# Side-chain substitutions in a minibinder against a DinB family protein

The target is a DinB family protein from Bacteroidota.

Target sequence: MSITEHLAKSLENLYRGEPWLGVTFTEQLSRVNAQQAIKTLDESNSIWQLVNHVIFWHQRVLRRIYNEPLEQDGDLPDFYMPENHGEENWQHTIHRLKHSFDLIATAIRNFPATEIYDTFPGTEHPAIYYLQGLAEHDAYHLGQITLLSKYA

Starting binder sequence: SEDEPMTEEERKEALEILEEMADEVEAEVEEAIEEDESLSPRERIRKIQEAKEEVYSYYEGILDQFSLKEIRELRAEFDASR

Computed backbone of the complex, before any changes:
Amino acid sequence: MSITEHLAKSLENLYRGEPWLGVTFTEQLSRVNAQQAIKTLDESNSIWQLVNHVIFWHQRVLRRIYNEPLEQDGDLPDFYMPENHGEENWQHTIHRLKHSFDLIATAIRNFPATEIYDTFPGTEHPAIYYLQGLAEHDAYHLGQITLLSKYA
Amino acid sequence: SEDEPMTEEERKEALEILEEMADEVEAEVEEAIEEDESLSPRERIRKIQEAKEEVYSYYEGILDQFSLKEIRELRAEFDASR
């Protein structure tokens, strides 16, 4: 198994597979409706904001892979909370999350393994810093989502 | 009536149908892009990502314009054309 296949599978497992840490986005979010997703603990981010934050950072890493501007017209802000709190809009956010995981996992899987330690254009870090760092980032926020889902 | 929005259950089924169609179309496009020997590895990744975005956007637009019945009919026609 190549390093890029391993990194892609790591993200896919966090989303819907069998990750080492034993918790997935699909499992945790299947128990969350829109009214739970808007709740916060004190001044925390909500589950909805955290899901949009995960999507946001997948997009930023994709743009680094393609050497595109990180900020583009029409972008939603980081930690976005929609004004429409209906269940339909929550389910749309969930489908955007699936799409986001599909995009980033595909991009990582197809990334040239021989370049994984090369400096990413426009940065001072190798590609692996971002591609593995994203799995760490997603796991961190999955932990926050899991905790919030118990008190929502 | 035909003027009423889809129920939550109907919308969920519609999304599942459209998502399956999008996945199938994307797989075909990815295969074609992978067979294009004129593309560098990074060009290939970019084209695949662009195709996934276009397919996703197309089917999301259908969700906003069509009833579940029409989406089921679209699925049947898609399957018959394959």
């Amino acid at each position: 198994m190549s390093i890029t296949e391993h990194l892609a599978k790591s993200l896919e497992n966090l989303y819907r597979g069998e990750p080492w840490l034993g918790v997935t986005f699909t499992e945790q979010l299947s128990r969350v409706n829109a009214q739970q997703a808007i709740k916060t603990l004190d001044e925390s981010n909500s589950i909805w904001q955290l899901v949009n934050h995960v999507i946001f950072w997948h997009q930023r890493v994709l743009r680094r892979i393609y050497n595109e501007p990180l900020e583009q017209d029409g972008d939603l802000p980081d930690f976005y909370m929609p004004e429409n709190h209906g269940e339909e809009n929550w389910q749309h956010t969930i489908h955007r999350l699936k799409h986001s995981f599909d995009l980033i996992a595909t991009a990582i899987r197809n990334f040239p393994a021989t370049e994984i330690y090369d400096t990413f254009p426009g940065t001072e870090h190798p590609a692996i810093y971002y591609l593995q760092g994203l799995a760490e980032h997603d796991a961190y926020h999955l932990g926050q989502i899991t905790l919030l889902s118990k008190y929502a | 009536s035909e003027d009423e929005p889809m129920t939550e259950e109907e919308r969920k089924e519609a999304l599942e149908i459209l998502e399956e169609m999008a996945d199938e179309v994307e797989a075909e496009v990815e295969e074609a892009i992978e067979e294009d020997e004129s593309l560098s590895p990074r060009e290939r990744i970019r084209k695949i990502q662009e195709a996934k975005e276009e397919v996703y956007s197309y089917y999301e637009g259908i969700l906003d314009q069509f009833s579940l019945k029409e989406i089921r009919e679209l699925r049947a026609e898609f399957d018959a054309s394959r």

All structures and binding effects described here are computed predictions rather than experimental measurements.

## Contacts along both binder helices

The first step changes binder Ile48 to His and Lys52 to Ser, both in helix 2, and predicted affinity is lower. Lys52 originally lies against the target's Leu103 and Thr106, while Ile48 grazes Thr106 and Asn110. Serine may be too short to replace lysine, but the variant cannot be placed reliably, so the cause remains uncertain.

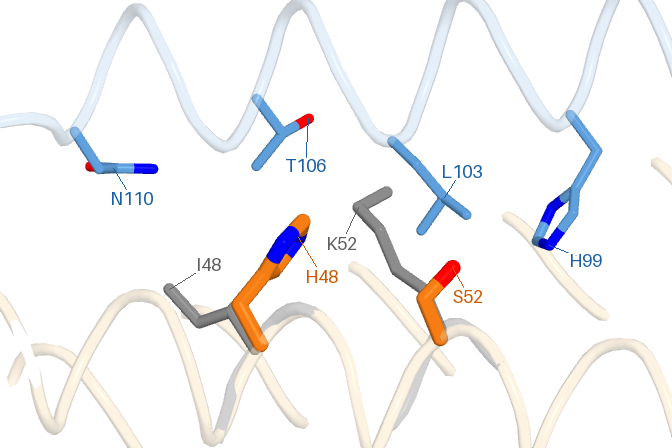
Binder Lys52 to Ser and Ile48 to His, overlaid on the earlier pose near target Leu103, Thr106 and Asn110, with old side chains gray, new ones orange and target residues blue. In every panel, a dashed line is a polar contact in that particular model; the text follows the consensus of the predictions, so the two can differ.

Changing binder Glu8 to Arg, Ile45 to Met, Arg46 to Lys and Tyr56 to Thr is disfavored by the calculation. Glu8 starts against target Glu87, Ile45 against Tyr66 and Asn110, and Tyr56 against His99. Arg46 hydrogen-bonds to the Tyr66 backbone and forms a salt bridge with target Glu68. No dependable pose shows which of these contacts survive.

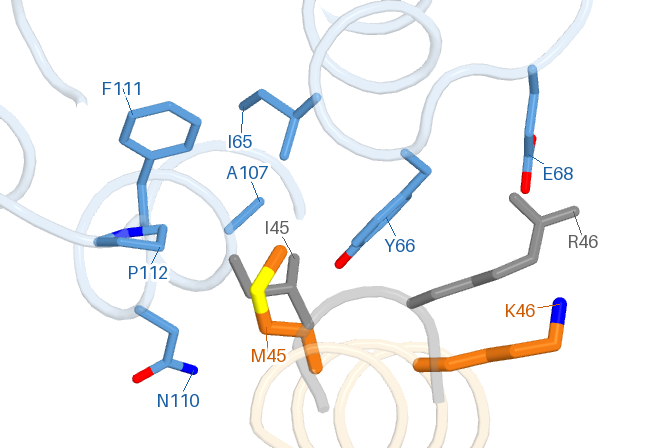
Binder Ile45 to Met and Arg46 to Lys near target Tyr66, Glu68 and Asn110.

Next, binder Glu19 to Asp, Arg42 to Ile, Glu53 to Phe and Tyr56 to Asp are together predicted to diminish binding. The original side chains meet the target at His95 and Lys98, Ile65 and Glu115, Leu103, and His99, respectively. Placement is again uncertain, no single substitution can be blamed, and the starting design remains the running best.

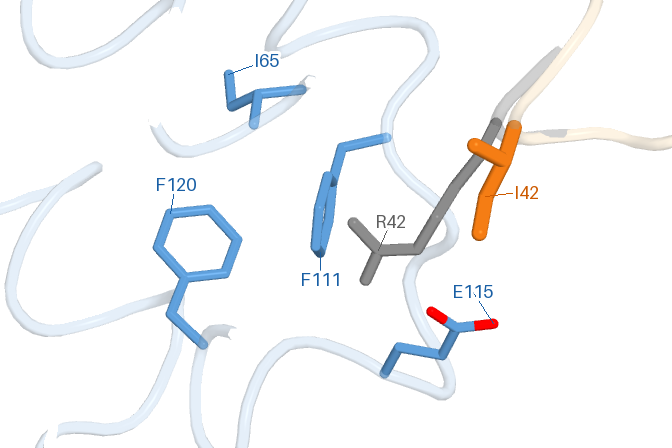
Binder Arg42 to Ile, overlaid on the earlier pose near target Ile65, Phe111 and Glu115.

## Binder positions 11, 19 and 49

With binder Arg11 to Phe, in helix 1, predicted affinity is much higher. Arginine rests against the target's Glu88 without a salt bridge, whereas phenylalanine covers both Glu88 and Gln91. A rigid ring probably suits the carbon portions of these polar side chains better than a flexible, charged chain does. Binder Ile45 also gains contact with target Ile65, and this variant becomes the running best.

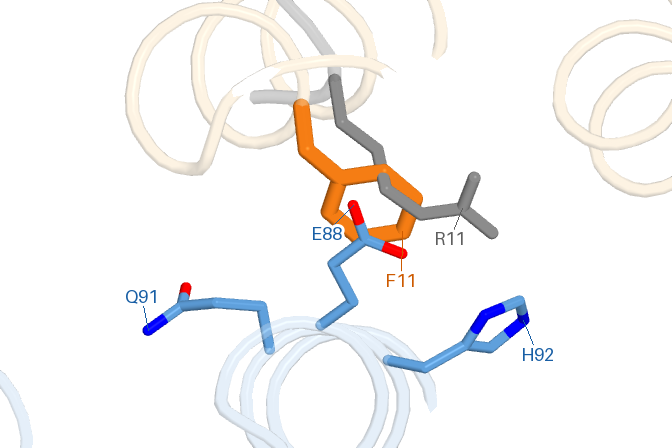
Binder Arg11 to Phe beside target Glu88, Gln91 and His92.

When binder Glu19 to Asp is paired with Gln49 to Ile, the modelled interface improves. Asp19 keeps the salt bridge to target Lys98 and hydrogen-bonds to His95. Ile49 inherits glutamine's contacts with target Leu62, Tyr66 and Leu103 and adds Thr106, so a nonpolar side chain now fills a largely nonpolar site. Binder Lys52 also gains a salt bridge to target Asp102. Either substitution could account for the gain, and both are carried forward.

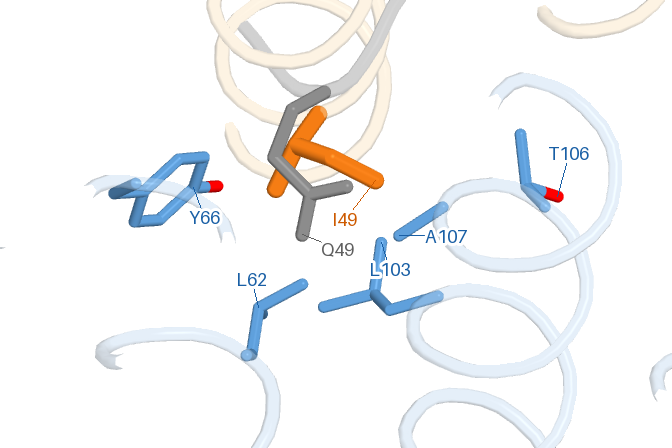
Binder Gln49 to Ile among target Leu62, Tyr66, Leu103, Thr106 and Ala107.

## The ends of helix 2 and the face of helix 1

Binder Arg42 to Asp with Leu63 to Val is strongly disfavored by the calculation. Arg42 hydrogen-bonds to the backbone of target Ile65, leans on Phe111 and pairs with Glu115 in a loop. Aspartate holds no lasting contact, plausibly because it is short and shares the charge of Glu115. Valine only brushes target His92, which Leu63 had covered, so both changes may contribute.

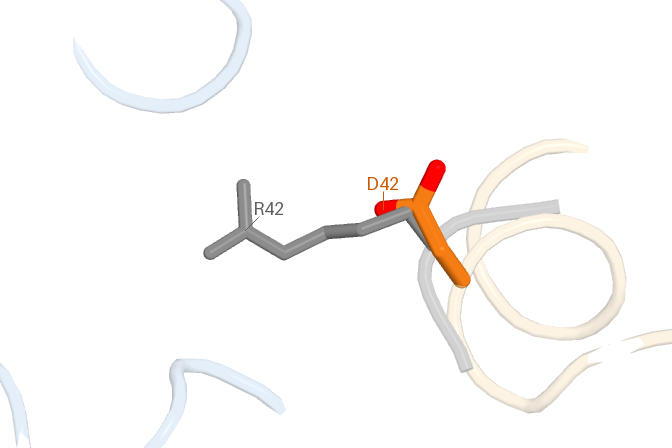
Binder Arg42 to Asp, with the old binder overlaid on the new pose and no target residue close enough to draw.

Changing binder Glu26 to Gln lowers predicted affinity. It removes a negative charge near target Asp102, which might be expected to help, but glutamine finds no stable partner. Although helix 2 gains contacts, binder Lys12 and Leu15 leave target Gln91, and Asp19 no longer rests against Lys98. These shifts do not clearly explain the result.

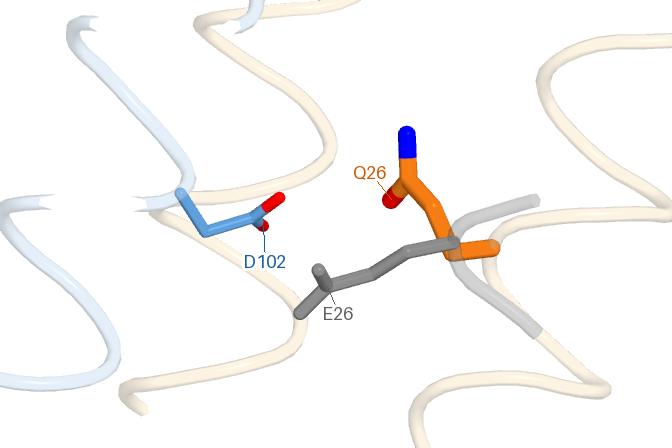
Binder Glu26 to Gln near target Asp102.

Binder Leu15 to Val leaves predicted affinity essentially unchanged. Leucine spans the target's Gln91 and His95, while the shorter valine reaches only His95. Some neighboring helix 1 contacts also lapse, apparently at little cost, and the running best keeps leucine.

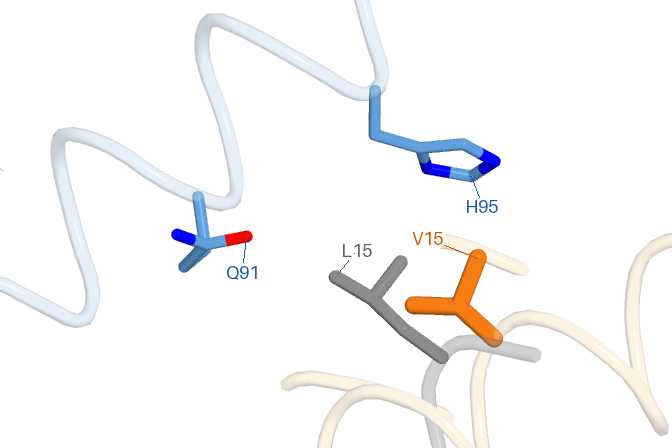
Binder Leu15 to Val beside target Gln91 and His95.

## Positions facing target Thr106 and His95

With binder Ile48 to Glu, the modelled interface deteriorates sharply. Isoleucine has only glancing contact with target Thr106 and Asn110, whereas glutamate settles against Thr106 and hydrogen-bonds to Asn110. However, binder Lys52 loses its salt bridge to target Asp102, and binder Leu63 leaves His92. The new acid may compete for Lys52 or be costly to shield from water, outweighing its hydrogen bond.

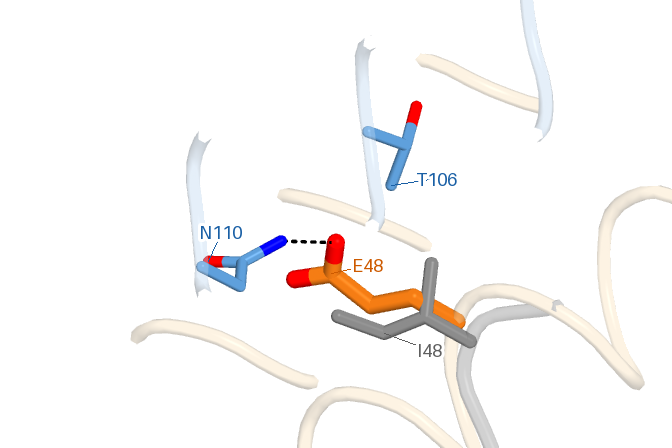
Binder Ile48 to Glu beside target Thr106 and Asn110.

The calculation is about neutral toward binder Leu15 to Met. Methionine makes the same contacts with target Gln91 and His95 as leucine. Taken with valine, this suggests that the position accepts nonpolar side chains of several shapes. Leu15 stays.

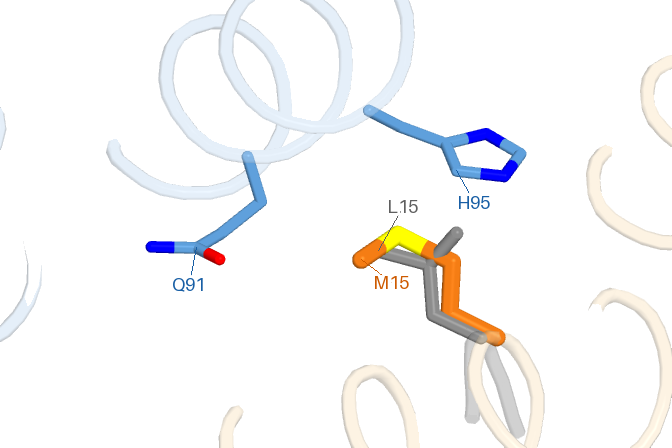
Binder Leu15 to Met beside target Gln91 and His95.

Changing binder Glu8, Asp19, Arg46 and Ile48 all to Tyr is predicted to diminish binding greatly. Tyrosine cannot reproduce the salt bridges of Asp19 to target Lys98 or Arg46 to target Glu68, and the rings may crowd the interface. Without a trustworthy pose, these explanations remain conjecture.

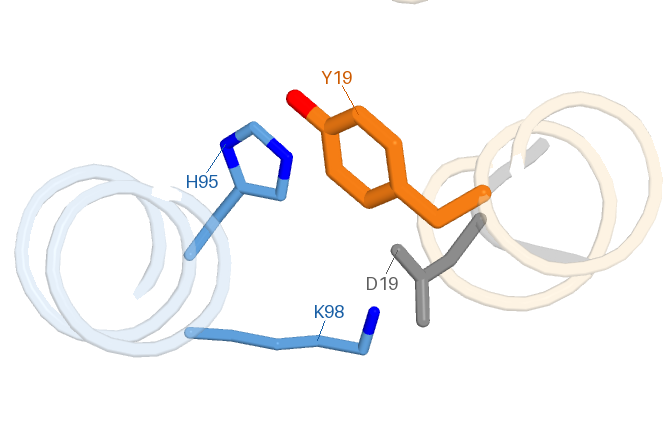
Binder Asp19 to Tyr near target His95 and Lys98.

## The target's loop and histidine-rich helix

For binder Arg42 to Phe, predicted affinity holds roughly level. The hydrogen bond to target Ile65 and the salt bridge to Glu115 disappear, but the ring lies against the loop's Phe111 and Pro112. Nonpolar contact seems able to replace the polar links, compensation that aspartate could not offer. The running best retains Arg42.

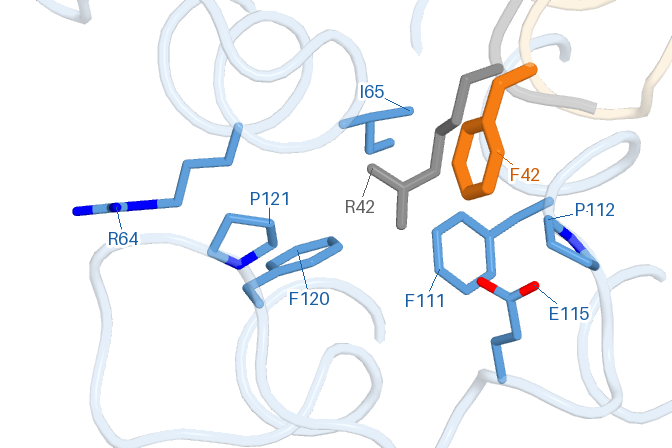
Binder Arg42 to Phe near target Ile65, Phe111, Pro112 and Glu115.

A step combining binder Glu8 to Ala, Lys12 to Leu, Asp19 to Ser and Leu63 to Pro is disfavored by the calculation. Ala8 loses target Glu87, Leu12 trades Gln91 for slight contact with His95, and Pro63, a poor helix former, scarcely reaches His92. Ser19 hydrogen-bonds to target Lys98 but cannot form the salt bridge. The pose shifts and binder Phe11 and Leu15 both leave Gln91, suggesting a general loosening of helix 1.

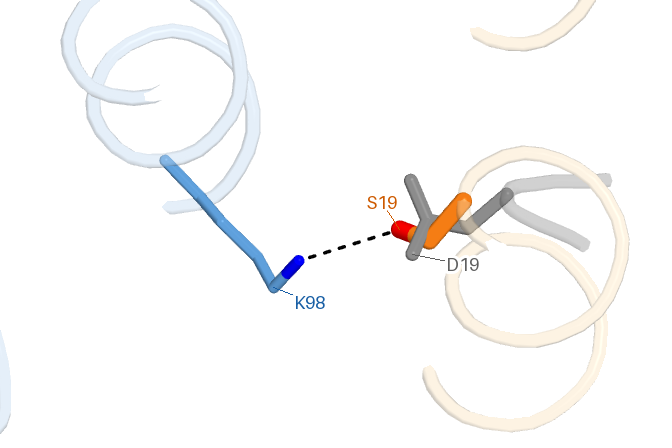
Binder Asp19 to Ser near target Lys98, with the old binder overlaid on the new pose.

The combination of binder Glu8 to Asp, Asp23 to Thr, Glu26 to Ala and Glu60 to Thr is predicted to boost binding. Asp8 still touches target Glu87, Thr23 replaces a salt bridge to Lys98 with a hydrogen bond, and Ala26 removes the charge near Asp102. Thr60 gives up hydrogen bonds to target His92 and His95 and only skims His92 and His99. Binder Asp19 moves its hydrogen bond from His95 to His99, and Lys52 gains one to Thr106.

Reduced negative charge may help, but Glu26 to Gln lowered predicted affinity, so neutralizing that position is not a sufficient explanation. The whole set enters the running best.

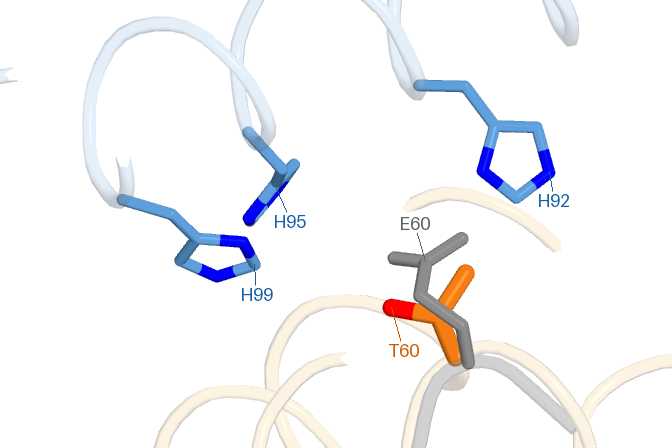
Binder Glu60 to Thr near target His92, His95 and His99.

## The central face of helix 2

Predicted affinity is much lower with binder Tyr56 to Ile. Tyrosine lies against target His99 and hydrogen-bonds to Asp102, while isoleucine keeps only the His99 contact. The site therefore appears to reward a ring that carries a well-placed hydroxyl.

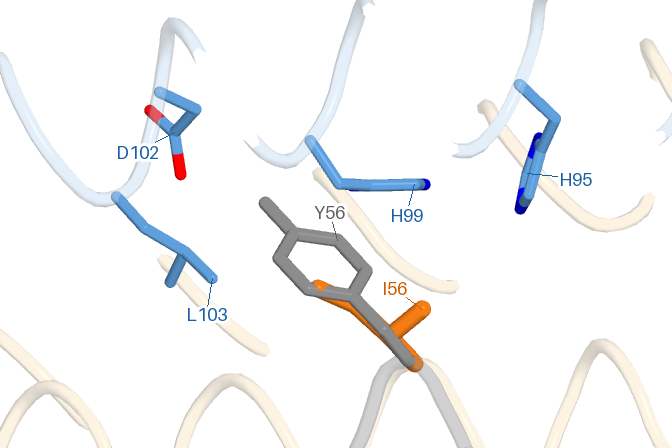
Binder Tyr56 to Ile near target His99 and Asp102.

When binder Ile45 to Asp, Ile48 to Val, Ile49 to Val and Tyr56 to Trp are combined, the modelled interface deteriorates severely. Asp45 keeps target Asn110 but loses the nonpolar Ile65, Ala107 and Phe111. Val48 merely grazes Thr106, and Val49 gains Leu62 but loses Leu103 and Thr106. Trp56 touches His95, Arg96 and His99 yet lacks the hydrogen bond to Asp102. Poorer nonpolar coverage and that missing bond are both plausible causes.

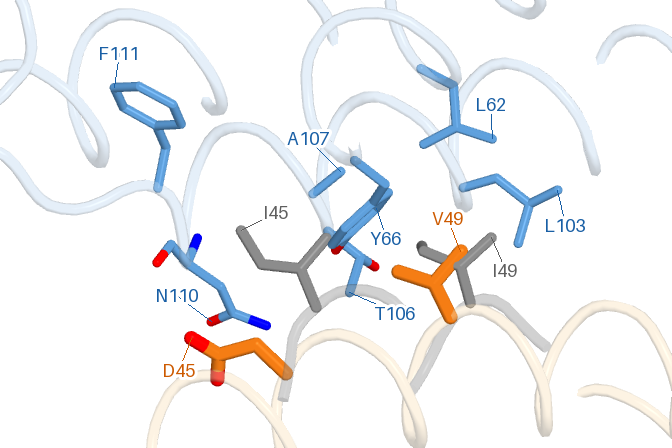
Binder Ile49 to Val and Ile45 to Asp near target Tyr66, Leu103, Ala107, Asn110 and Phe111.

## What the target wants from a binder

The best design overall carries Asp8, Phe11, Asp19, Thr23, Ala26, Ile49 and Thr60. Its interface is modelled with confidence, and its predicted affinity is much higher than that of the starting design.

Final binder sequence: SEDEPMTDEEFKEALEILDEMATEVAAEVEEAIEEDESLSPRERIRKIIEAKEEVYSYYTGILDQFSLKEIRELRAEFDASR

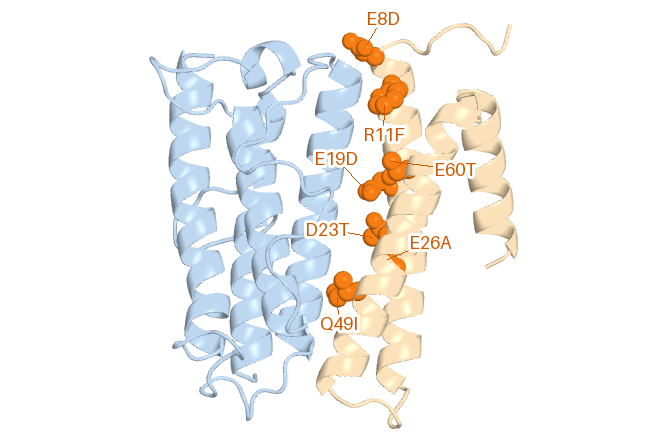
The final complex, with the target pale blue, the binder pale orange and side chains that differ from the start as orange spheres.

On binder helix 1, the predictions favor phenylalanine at 11 against target Glu88, Gln91 and His92, a nonpolar side chain at 15, and a short acid at 19 paired with Lys98. Only the phenylalanine's benefit is established by a single substitution.

On helix 2, they favor isoleucines at 45 and 49 over the target patch of Ile65, Tyr66, Leu103, Ala107 and Phe111. Tyr56 and Lys52 engage target Asp102, and Arg46 pairs with Glu68. Position 42 accepts either arginine or phenylalanine against the target's loop.

The calculations argue against glutamate at binder position 48, glutamine at 26 and isoleucine at 56. Less directly, they caution against acids at 42 and 45 and against introducing several bulky rings at once.